# An antibody Fv against a cyanobacterial protein tyrosine phosphatase

The starting design is an antibody Fv that lays its CDR-H3 loop across a helical patch and neighbouring strand of a protein tyrosine phosphatase from Cyanophyceae.

Target sequence: MKRVMFVCKQNSARSQMAEGFTRALGGRSIEVTSSGLQSSFVQPLAIAVMAEVGIDISGQTSKPLSDFQPENFDIVISLCGCGVNLPESWLLRDIFEDWQLDDPAGQPIETFRRVRDEIKARVSALVSTHAPGDEEKSPPGSGPVQTAIV

Starting design: VH: EVQLVESGGGLVQPGGSLRLSCAASGFFLEFFEMNWVRQAPGKGLEWVGEIDSPKNGYTTHYAESVKGRFTISRDDSKNSLYLQMNSLKTEDTAVYYCARARDVKIGGEEYMIREVPWGQGTTVTVSS VL: DIVMTQTPLSLSVTPGQPASISCKSSQSLLHSNGHTYLNWVLQKPGQSPQRLIYEVSKRDSGVPDRFSGSGSGTDFTLKISRVEAEDVGVYYCMQSLEYATFGQGTKLEIK

This is the structural model for those sequences.
């Protein structure tokens, strides 16, 4: 089980589409969520272009990254090239990547389709690497939590 | 529960050798560059050397004061880092720590992260 | 190697009063990526070092806002607006542009 966080600036389009694809393609091998540096709303055009490919993201929400703990994630993907604005603890997960995708917000639907298709390709590669029966590994020494000194 | 535990320190005569270990738990060592840092009694922290992650072919770099005498290695299957210290001198007396490092790409550019040591360290004393 | 020079090396402060520590580097810590790799580190008595400030002025999680960093290029300053008893220890500036090198340390004591 790999736990994936997708982050973009407002969690309104790119990270929402990535969450949708990852949930659809990853099955039970991947837990996925998304967040933003700021919360906003899910862009209607993102919902529309995902519906064109048979994925319903209308129930997804825009969430701030601060609602989440970095230690609960194995893979962190920044979609916006804005990883420098992430707390350093998010950059120190097992896998960190920055995909630098164009921001489709405020652009025509054709831009949303192009960005959607790029996200699908990248998510497909991510899922292919980490989803299909991959050995579930815990780091060595993942036993009982060390207690604090009084 | 992320931990780094240093061990293998002790008392040794000048010219002697020691091998230090750093055991990592709670994370996979293979995703990180690793450093050795030391602190002589009553002195500040001093970088000793670095070994890159497997993706960079385990390239090593050393401080001038230890070059040719110290060798860093790692065994990612055991989640462990090592420091072989040869031809020890009294000025090598210190507490030795391991520390994580990582370079990530953000916006197409390198962003460099170097953590300070946070383990207990292991004490090396070089005296006759 | 990049040499880091701290002043003062020792500082005795009345509780509630401000403190200031200066750090100079032998070369600019500004990288072509636009980031300046200057950190401030505190080692409390009997404890492992703890980073307080990174990128000149950014506080790590859990660091009180009485700690602030400033500077650019080769000249940097750590300020504590109101020193408290738990602030005792040795403060280091640390560059992380090329590996890691540390200043000599500044011992902060309460008088």
């Amino acid at each position: 089980m790999k736990r994936v966080m997708f982050v973009c600036k407002q969690n309104s389009a790119r990270s929402q589409m990535a969450e949708g694809f990852t949930r659809a393609l990853g099955g039970r091998s991947i837990e996925v969520t998304s967040s933003g540096l700021q919360s906003s709303f899910v862009q209607p055009l993102a919902i529309a272009v995902m519906a064109e490919v048979g994925i319903d993201i209308s129930g997804q929400t825009s969430k701030p990254l601060s609602d989440f703990q970095p230690e609960n994630f194995d893979i962190v993907i920044s979609l916006c090239g804005c990883g420098v604005n992430l707390p350093e603890s998010w950059l120190l997960r097992d896998i960190f990547e920055d995909w630098q995708l164009d921001d489709p917000a405020g652009q025509p639907i054709e831009t949303f389709r192009r960005v959607r298709d790029e996200i699908k390709a990248r998510v497909s590669a991510l899922v292919s690497t980490h989803a299909p029966g991959d050995e579930e590994k815990s780091p060595p020494g993942s036993g009982p939590v060390q207690t604090a000194i009084v | 529960e992320v931990q780094l535990v240093e061990s293998g320190g002790g008392l040794v005569q000048p010219g002697g050798s020691l091998r230090l270990s750093c055991a990592a738990s709670g994370f996979f060592l293979e995703f990180f560059e690793m450093n050795w840092v030391r602190q002589a009694p009553g002195k500040g922290l001093e970088w000793v050397g670095e070994i890159d992650s497997p993706k960079n072919g385990y390239t090593t770099h050393y401080a001038e004061s230890v070059k040719g005498r110290f060798t860093i290695s790692r065994d990612d299957s055991k989640n462990s880092l090592y420091l072989q210290m040869n031809s020890l001198k009294t000025e090598d007396t210190a507490v030795y720590y391991c520390a994580r490092a990582r370079d990530v790409k953000i916006g197409g550019e390198e962003y460099m992260i170097r953590e300070v040591p946070w383990g207990q360290g292991t004490t090396v004393t070089v005296s006759s | 190697d990049i040499v880091m020079t701290q002043t003062p090396l020792s500082l005795s402060v009345t509780p509630g009063q401000p403190a200031s520590i200066s750090c100079k580097s032998s070369q600019s810590l500004l990288h072509s990526n636009g980031h300046t790799y200057l950190n401030w580190v505190l080692q409390k008595p009997g404890q492992s070092p703890q980073r307080l400030i990174y990128e000149v002025s950014k506080r790590d999680s859990g660091v009180p806002d009485r700690f602030s960093g400033s500077g650019s290029g080769t000249d940097f300053t750590l300020k504590i607006s109101r020193v408290e008893a738990e602030d005792v220890g040795v403060y280091y500036c640390m560059q992380s542009l090329e590996y890691a090198t540390f200043g000599q340390g500044t011992k902060l004591e309460i008088k």

Numbering runs sequentially along each chain. Heavy Val104, Ile106, Tyr111 and Ile113 together cover target Val84, Leu91, Leu92 and Phe96, while heavy Arg102 hydrogen-bonds to the target backbone. CDR-H1 reaches target Leu92, Asp94 and the C-terminal stretch, and light Arg51 forms a salt bridge with target Glu88. All structures and outcomes are computed, so experiments could show otherwise.

## Step 1: heavy K105H

K105H, in CDR-H3, is expected to hurt binding badly. The lysine only grazes target Phe96 and Asp98, and the histidine variant cannot be placed reliably. Such faint contacts do not explain the loss. The start remains the parent sequence, the best so far and the basis for the next step.

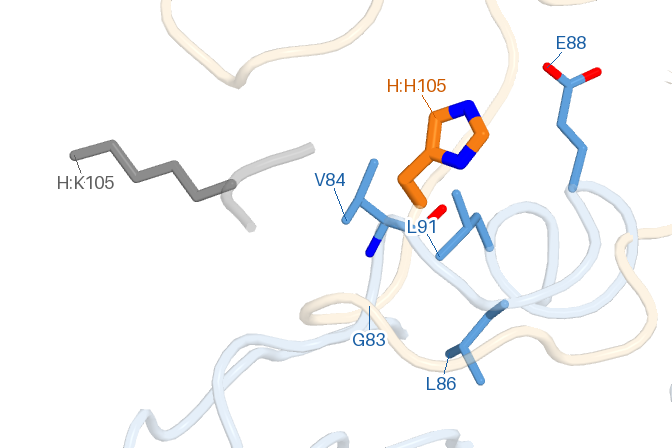
Heavy K105H laid onto the parent pose near target Val84, Glu88 and Leu91, with the old side chain gray, the new one orange and target residues blue. In every panel, a dashed line is a polar contact in that particular model; only those that persist from model to model count as bonds in the text.

## Step 2: heavy G108R

With G108R, predicted affinity decreases sharply. The backbone of this CDR-H3 glycine hydrogen-bonds to target Gln100, whereas the arginine variant has no dependable binding geometry. The loop may need glycine's flexibility or small size here, and the parent sequence keeps it.

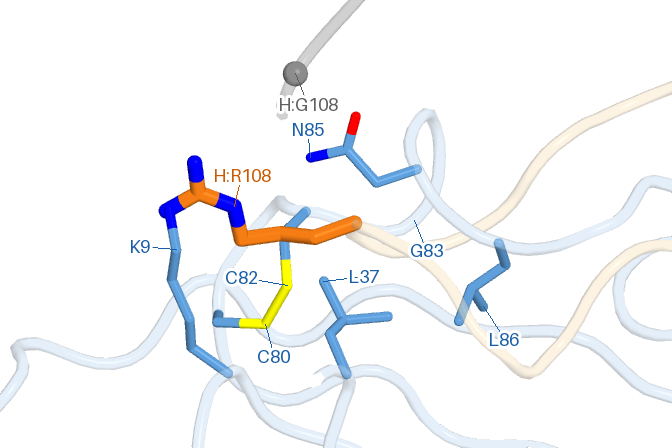
Heavy G108R laid onto the parent pose near target Cys80, Cys82 and Asn85.

## Step 3: heavy K105N

The predicted effect of K105N is strongly negative. Again a side chain at the fringe of target Phe96 and Asp98 is replaced, and the complex becomes uncertain for no reason the contacts reveal. Lysine stays.

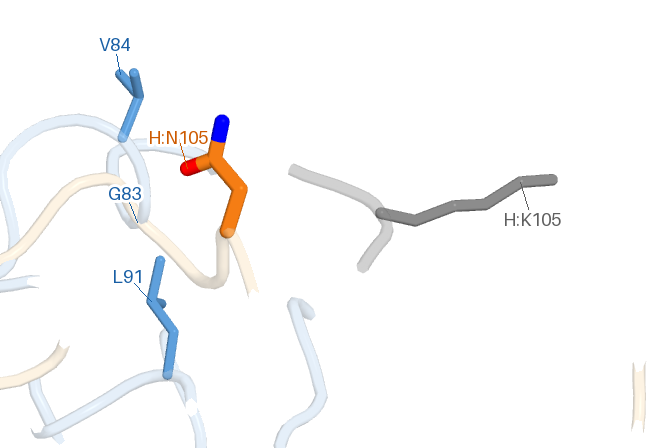
Heavy K105N laid onto the parent pose near target Gly83, Val84 and Leu91.

## Step 4: heavy I106T

I106T is expected to hurt considerably and is dropped. This CDR-H3 isoleucine nestles against the target's helical residues Gly83, Val84 and Leu91; with threonine, the Fv finds no convincing placement. A smaller side chain bearing a hydroxyl probably suits this nonpolar patch poorly.

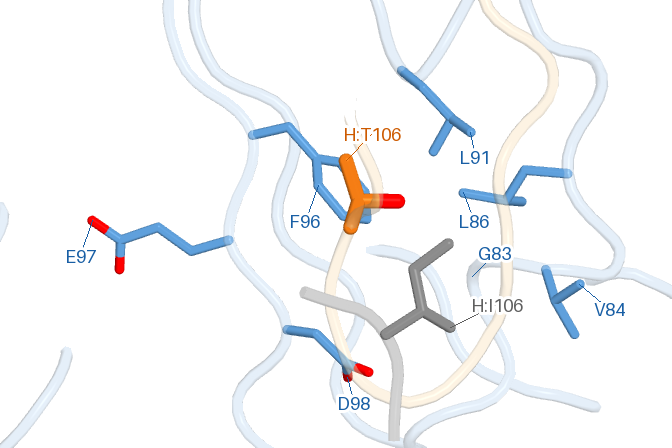
Heavy I106T laid onto the parent pose near target Gly83, Val84, Leu91 and Phe96.

## Step 5: heavy V104Y + heavy E115I

Predicted affinity decreases steeply with V104Y + E115I, both in CDR-H3. In the parent sequence, heavy Val104 rests on target Phe96 and heavy Glu115 on target Leu92. The variant's contacts are too uncertain to read. Tyrosine may crowd the strand, but the edits are not separated, and neither is kept.

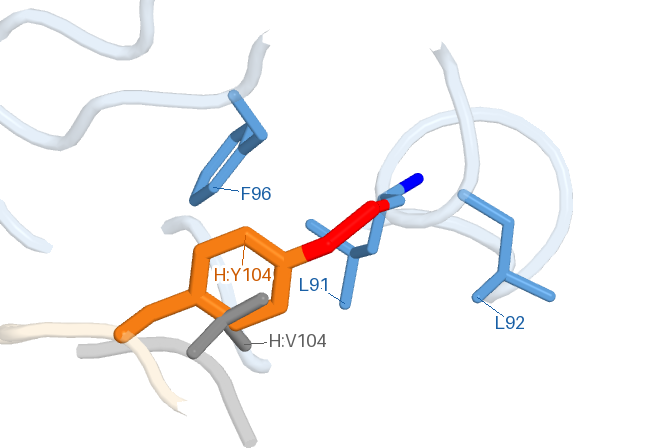
Heavy V104Y with target Leu91, Leu92 and Phe96.

## Step 6: heavy F28D

F28D, in CDR-H1, is expected to help and enters the parent sequence. The phenylalanine lies against target Lys137, Ser138 and Pro139. Aspartate instead sits against target Asp94, forming a hydrogen bond through its own backbone. This brings two negative charges together, but anchoring CDR-H1 beside the main site plausibly outweighs the repulsion.

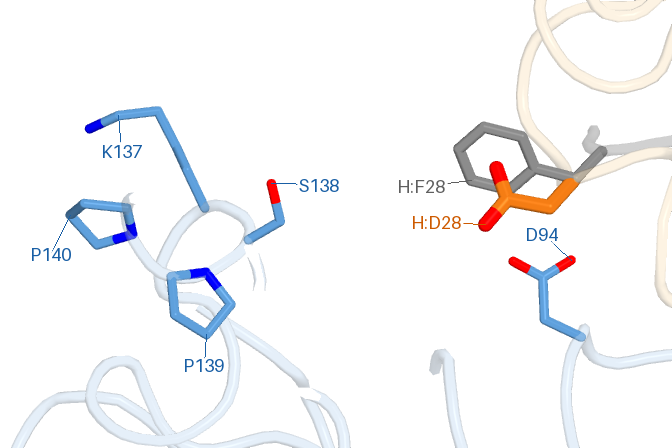
Heavy F28D with target Asp94 and Lys137 through Pro140.

## Step 7: heavy K105T

K105T leaves predicted affinity essentially unchanged and is not adopted. Threonine skims target Phe96 and Asp98 just as lysine does, so a positive charge here appears dispensable, at least in this background.

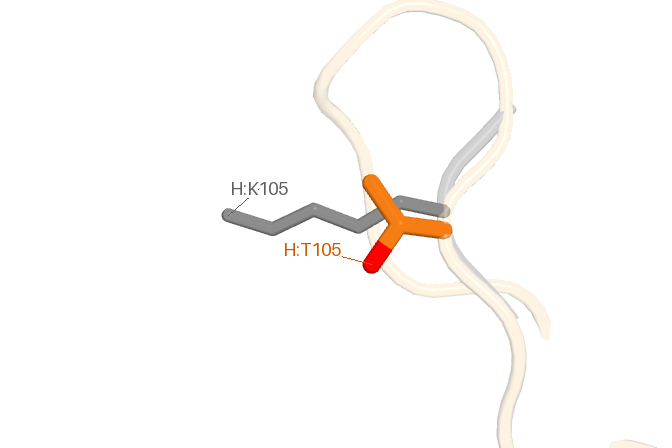
Heavy K105T, with no target residue near enough to be drawn.

## Step 8: heavy F31Y

Predicted affinity increases with F31Y, and this CDR-H1 edit is carried forward. Both rings lie against target Asp94 and Ile95, where a loop meets the strand. The hydroxyl may suit this partly polar surface, although no new hydrogen bond appears to account for the gain.

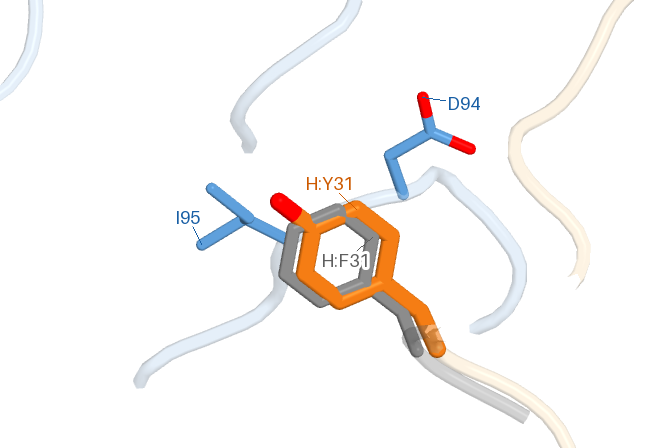
Heavy F31Y with target Asp94 and Ile95.

## Step 9: heavy G26V + light Y54K

The predicted effect of heavy G26V + light Y54K is neutral. In CDR-H1, heavy Gly26 brushes target Arg93, while valine makes no lasting contact. In the framework, light Tyr54 hardly reaches target Glu88, while lysine forms a salt bridge with it. The bridge may add little, or the edits may cancel. The parent sequence takes neither.

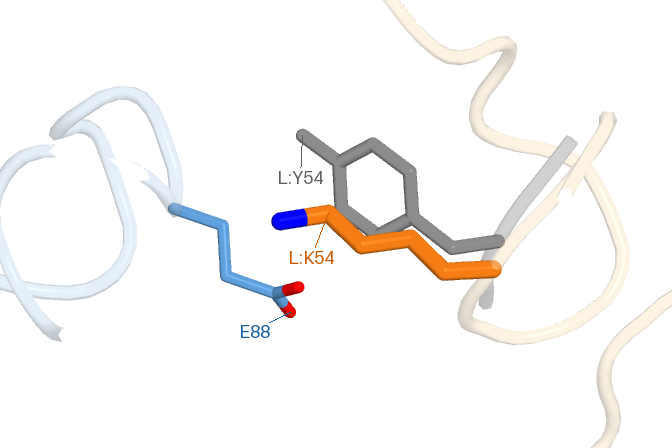
Light Y54K with target Glu88.

## Step 10: heavy I113K + light Y54K

Heavy I113K + light Y54K is expected to hurt severely and is discarded. Heavy Ile113, in CDR-H3, presses against target Glu88, Leu91 and Leu92, whereas light Tyr54 is marginal. The variant has no trustworthy pose. Since light Y54K is tolerated in step 9, placing a charge against the target leucines is the likelier cause, though heavy I113K is not tested alone.

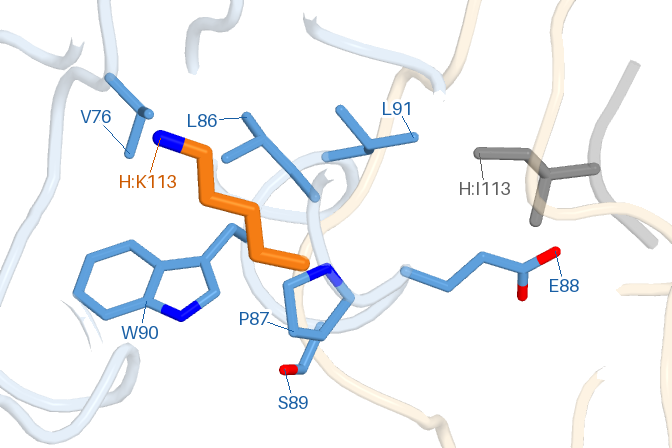
Heavy I113K laid onto the parent pose near target Pro87, Glu88 and Leu91.

## Step 11: heavy R102E

R102E has a large negative predicted effect. The CDR-H3 arginine leans on target Leu92 and hydrogen-bonds to the backbone of target Arg93 and Asp94. With glutamate, the binding mode is unresolved. A carboxylate cannot donate hydrogen bonds to backbone carbonyls and may also be repelled by target Asp94. Arginine is retained.

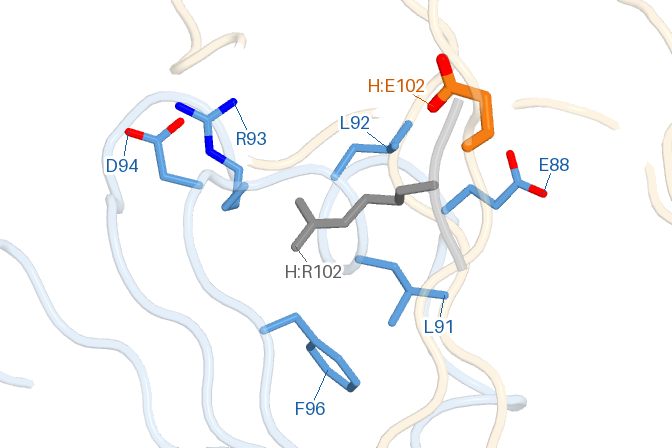
Heavy R102E laid onto the parent pose near target Leu91, Leu92, Arg93 and Asp94.

## Step 12: heavy K105T

On a parent sequence that now includes heavy F31Y, K105T decreases predicted affinity greatly and is set aside. Lysine's slight contact with target Phe96 and Asp98 gives way to none that persists, and the Fv shifts on the target. The contrast with step 7 may reflect that movement; the local contacts do not explain it.

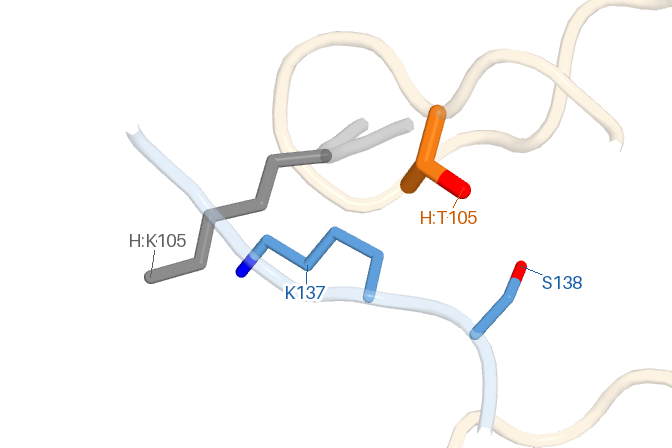
Heavy K105T, with the old binder laid onto the new pose, near target Lys137 and Ser138.

## Step 13: heavy K105T + heavy E115L

The predicted effect of K105T + E115L is positive, and both join the parent sequence. Heavy Thr105, like the lysine, only skirts target Phe96 and Asp98. Heavy Glu115 touches target Leu92, but its leucine replacement holds no consistent contact. Elsewhere, light Tyr54 settles against target Glu88, and light Asp60 comes near that same acid.

Only E115L distinguishes this variant from step 12, so it is expected to help when heavy Thr105 is present. It may act indirectly, by removing a negative charge and letting the light chain sit closer.

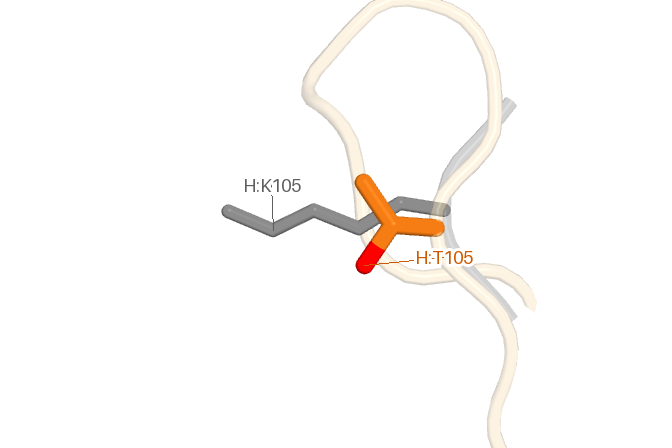
Heavy K105T within the paired edit, with no target residue close enough to show.

## Step 14: heavy R102K

R102K increases predicted affinity and is kept. Lysine preserves arginine's hydrogen bonds to the backbone of target Leu91, Arg93 and Asp94, and its contact with target Leu92. Heavy Tyr111 now meets and hydrogen-bonds to target Glu88, and heavy Val116 reaches target Leu92, while heavy Ile106 loses touch with target Phe96. The slimmer cation may let CDR-H3 reseat without giving up its anchor.

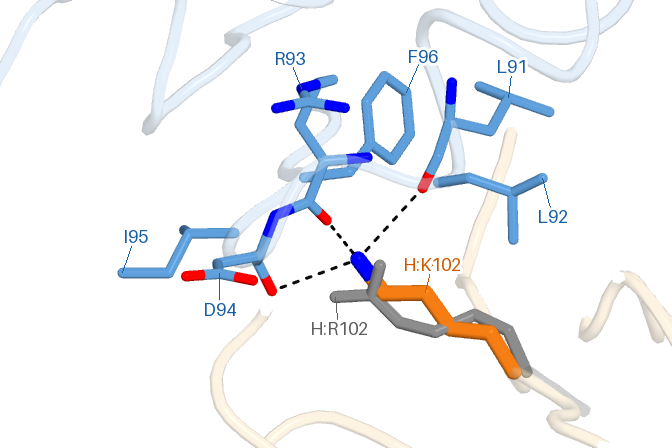
Heavy R102K with target Leu91 through Phe96.

## The resulting design

The best design of the series carries heavy F28D + F31Y + R102K + K105T + E115L. Its predicted binding is far better than the start's, and its interface is modelled with confidence.

Final design: VH: EVQLVESGGGLVQPGGSLRLSCAASGFDLEYFEMNWVRQAPGKGLEWVGEIDSPKNGYTTHYAESVKGRFTISRDDSKNSLYLQMNSLKTEDTAVYYCARAKDVTIGGEEYMIRLVPWGQGTTVTVSS VL: DIVMTQTPLSLSVTPGQPASISCKSSQSLLHSNGHTYLNWVLQKPGQSPQRLIYEVSKRDSGVPDRFSGSGSGTDFTLKISRVEAEDVGVYYCMQSLEYATFGQGTKLEIK

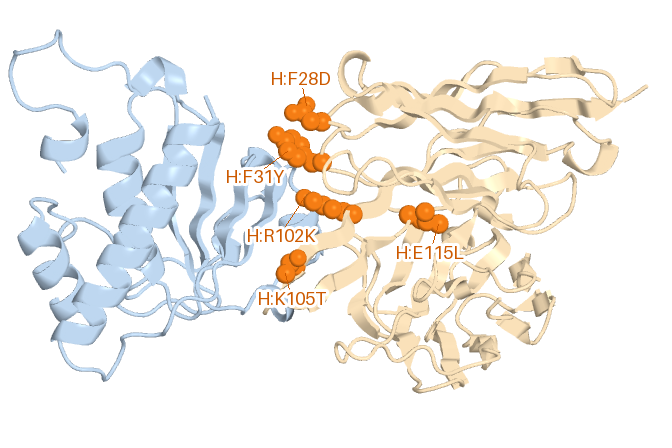
The whole final complex, with the target pale blue, the binder pale orange and side chains that differ from the start as orange spheres.

## What this target wants from a binder

The predictions favor a positively charged hydrogen-bond donor at heavy 102, facing the backbone of target Leu91, Arg93 and Asp94. Lysine ranks above arginine, and glutamate fares very poorly. Around it, they favor nonpolar cover for target Val84, Leu91, Leu92 and Phe96, supplied by heavy Val104, Ile106, Tyr111, Ile113 and Val116. Heavy Gly107 and Gly108 offer backbone hydrogen bonds to target Asp98 and Gln100.

At the rim, heavy Asp28 and Tyr31 are preferred to phenylalanines beside target Asp94. Target Glu88 is held by light Arg51, light Tyr54 and heavy Tyr111, and an added salt bridge there brings no evident gain. Leucine is favored over glutamate at heavy 115 alongside heavy Thr105.

The predictions argue against a small polar residue at heavy 106 and a bulky charged one at heavy 108. Tyrosine at heavy 104 and lysine at heavy 113 are suspect, though only from paired edits. Heavy 105 is sensitive despite its scant contacts, so any edit there needs checking in the sequence that will carry it.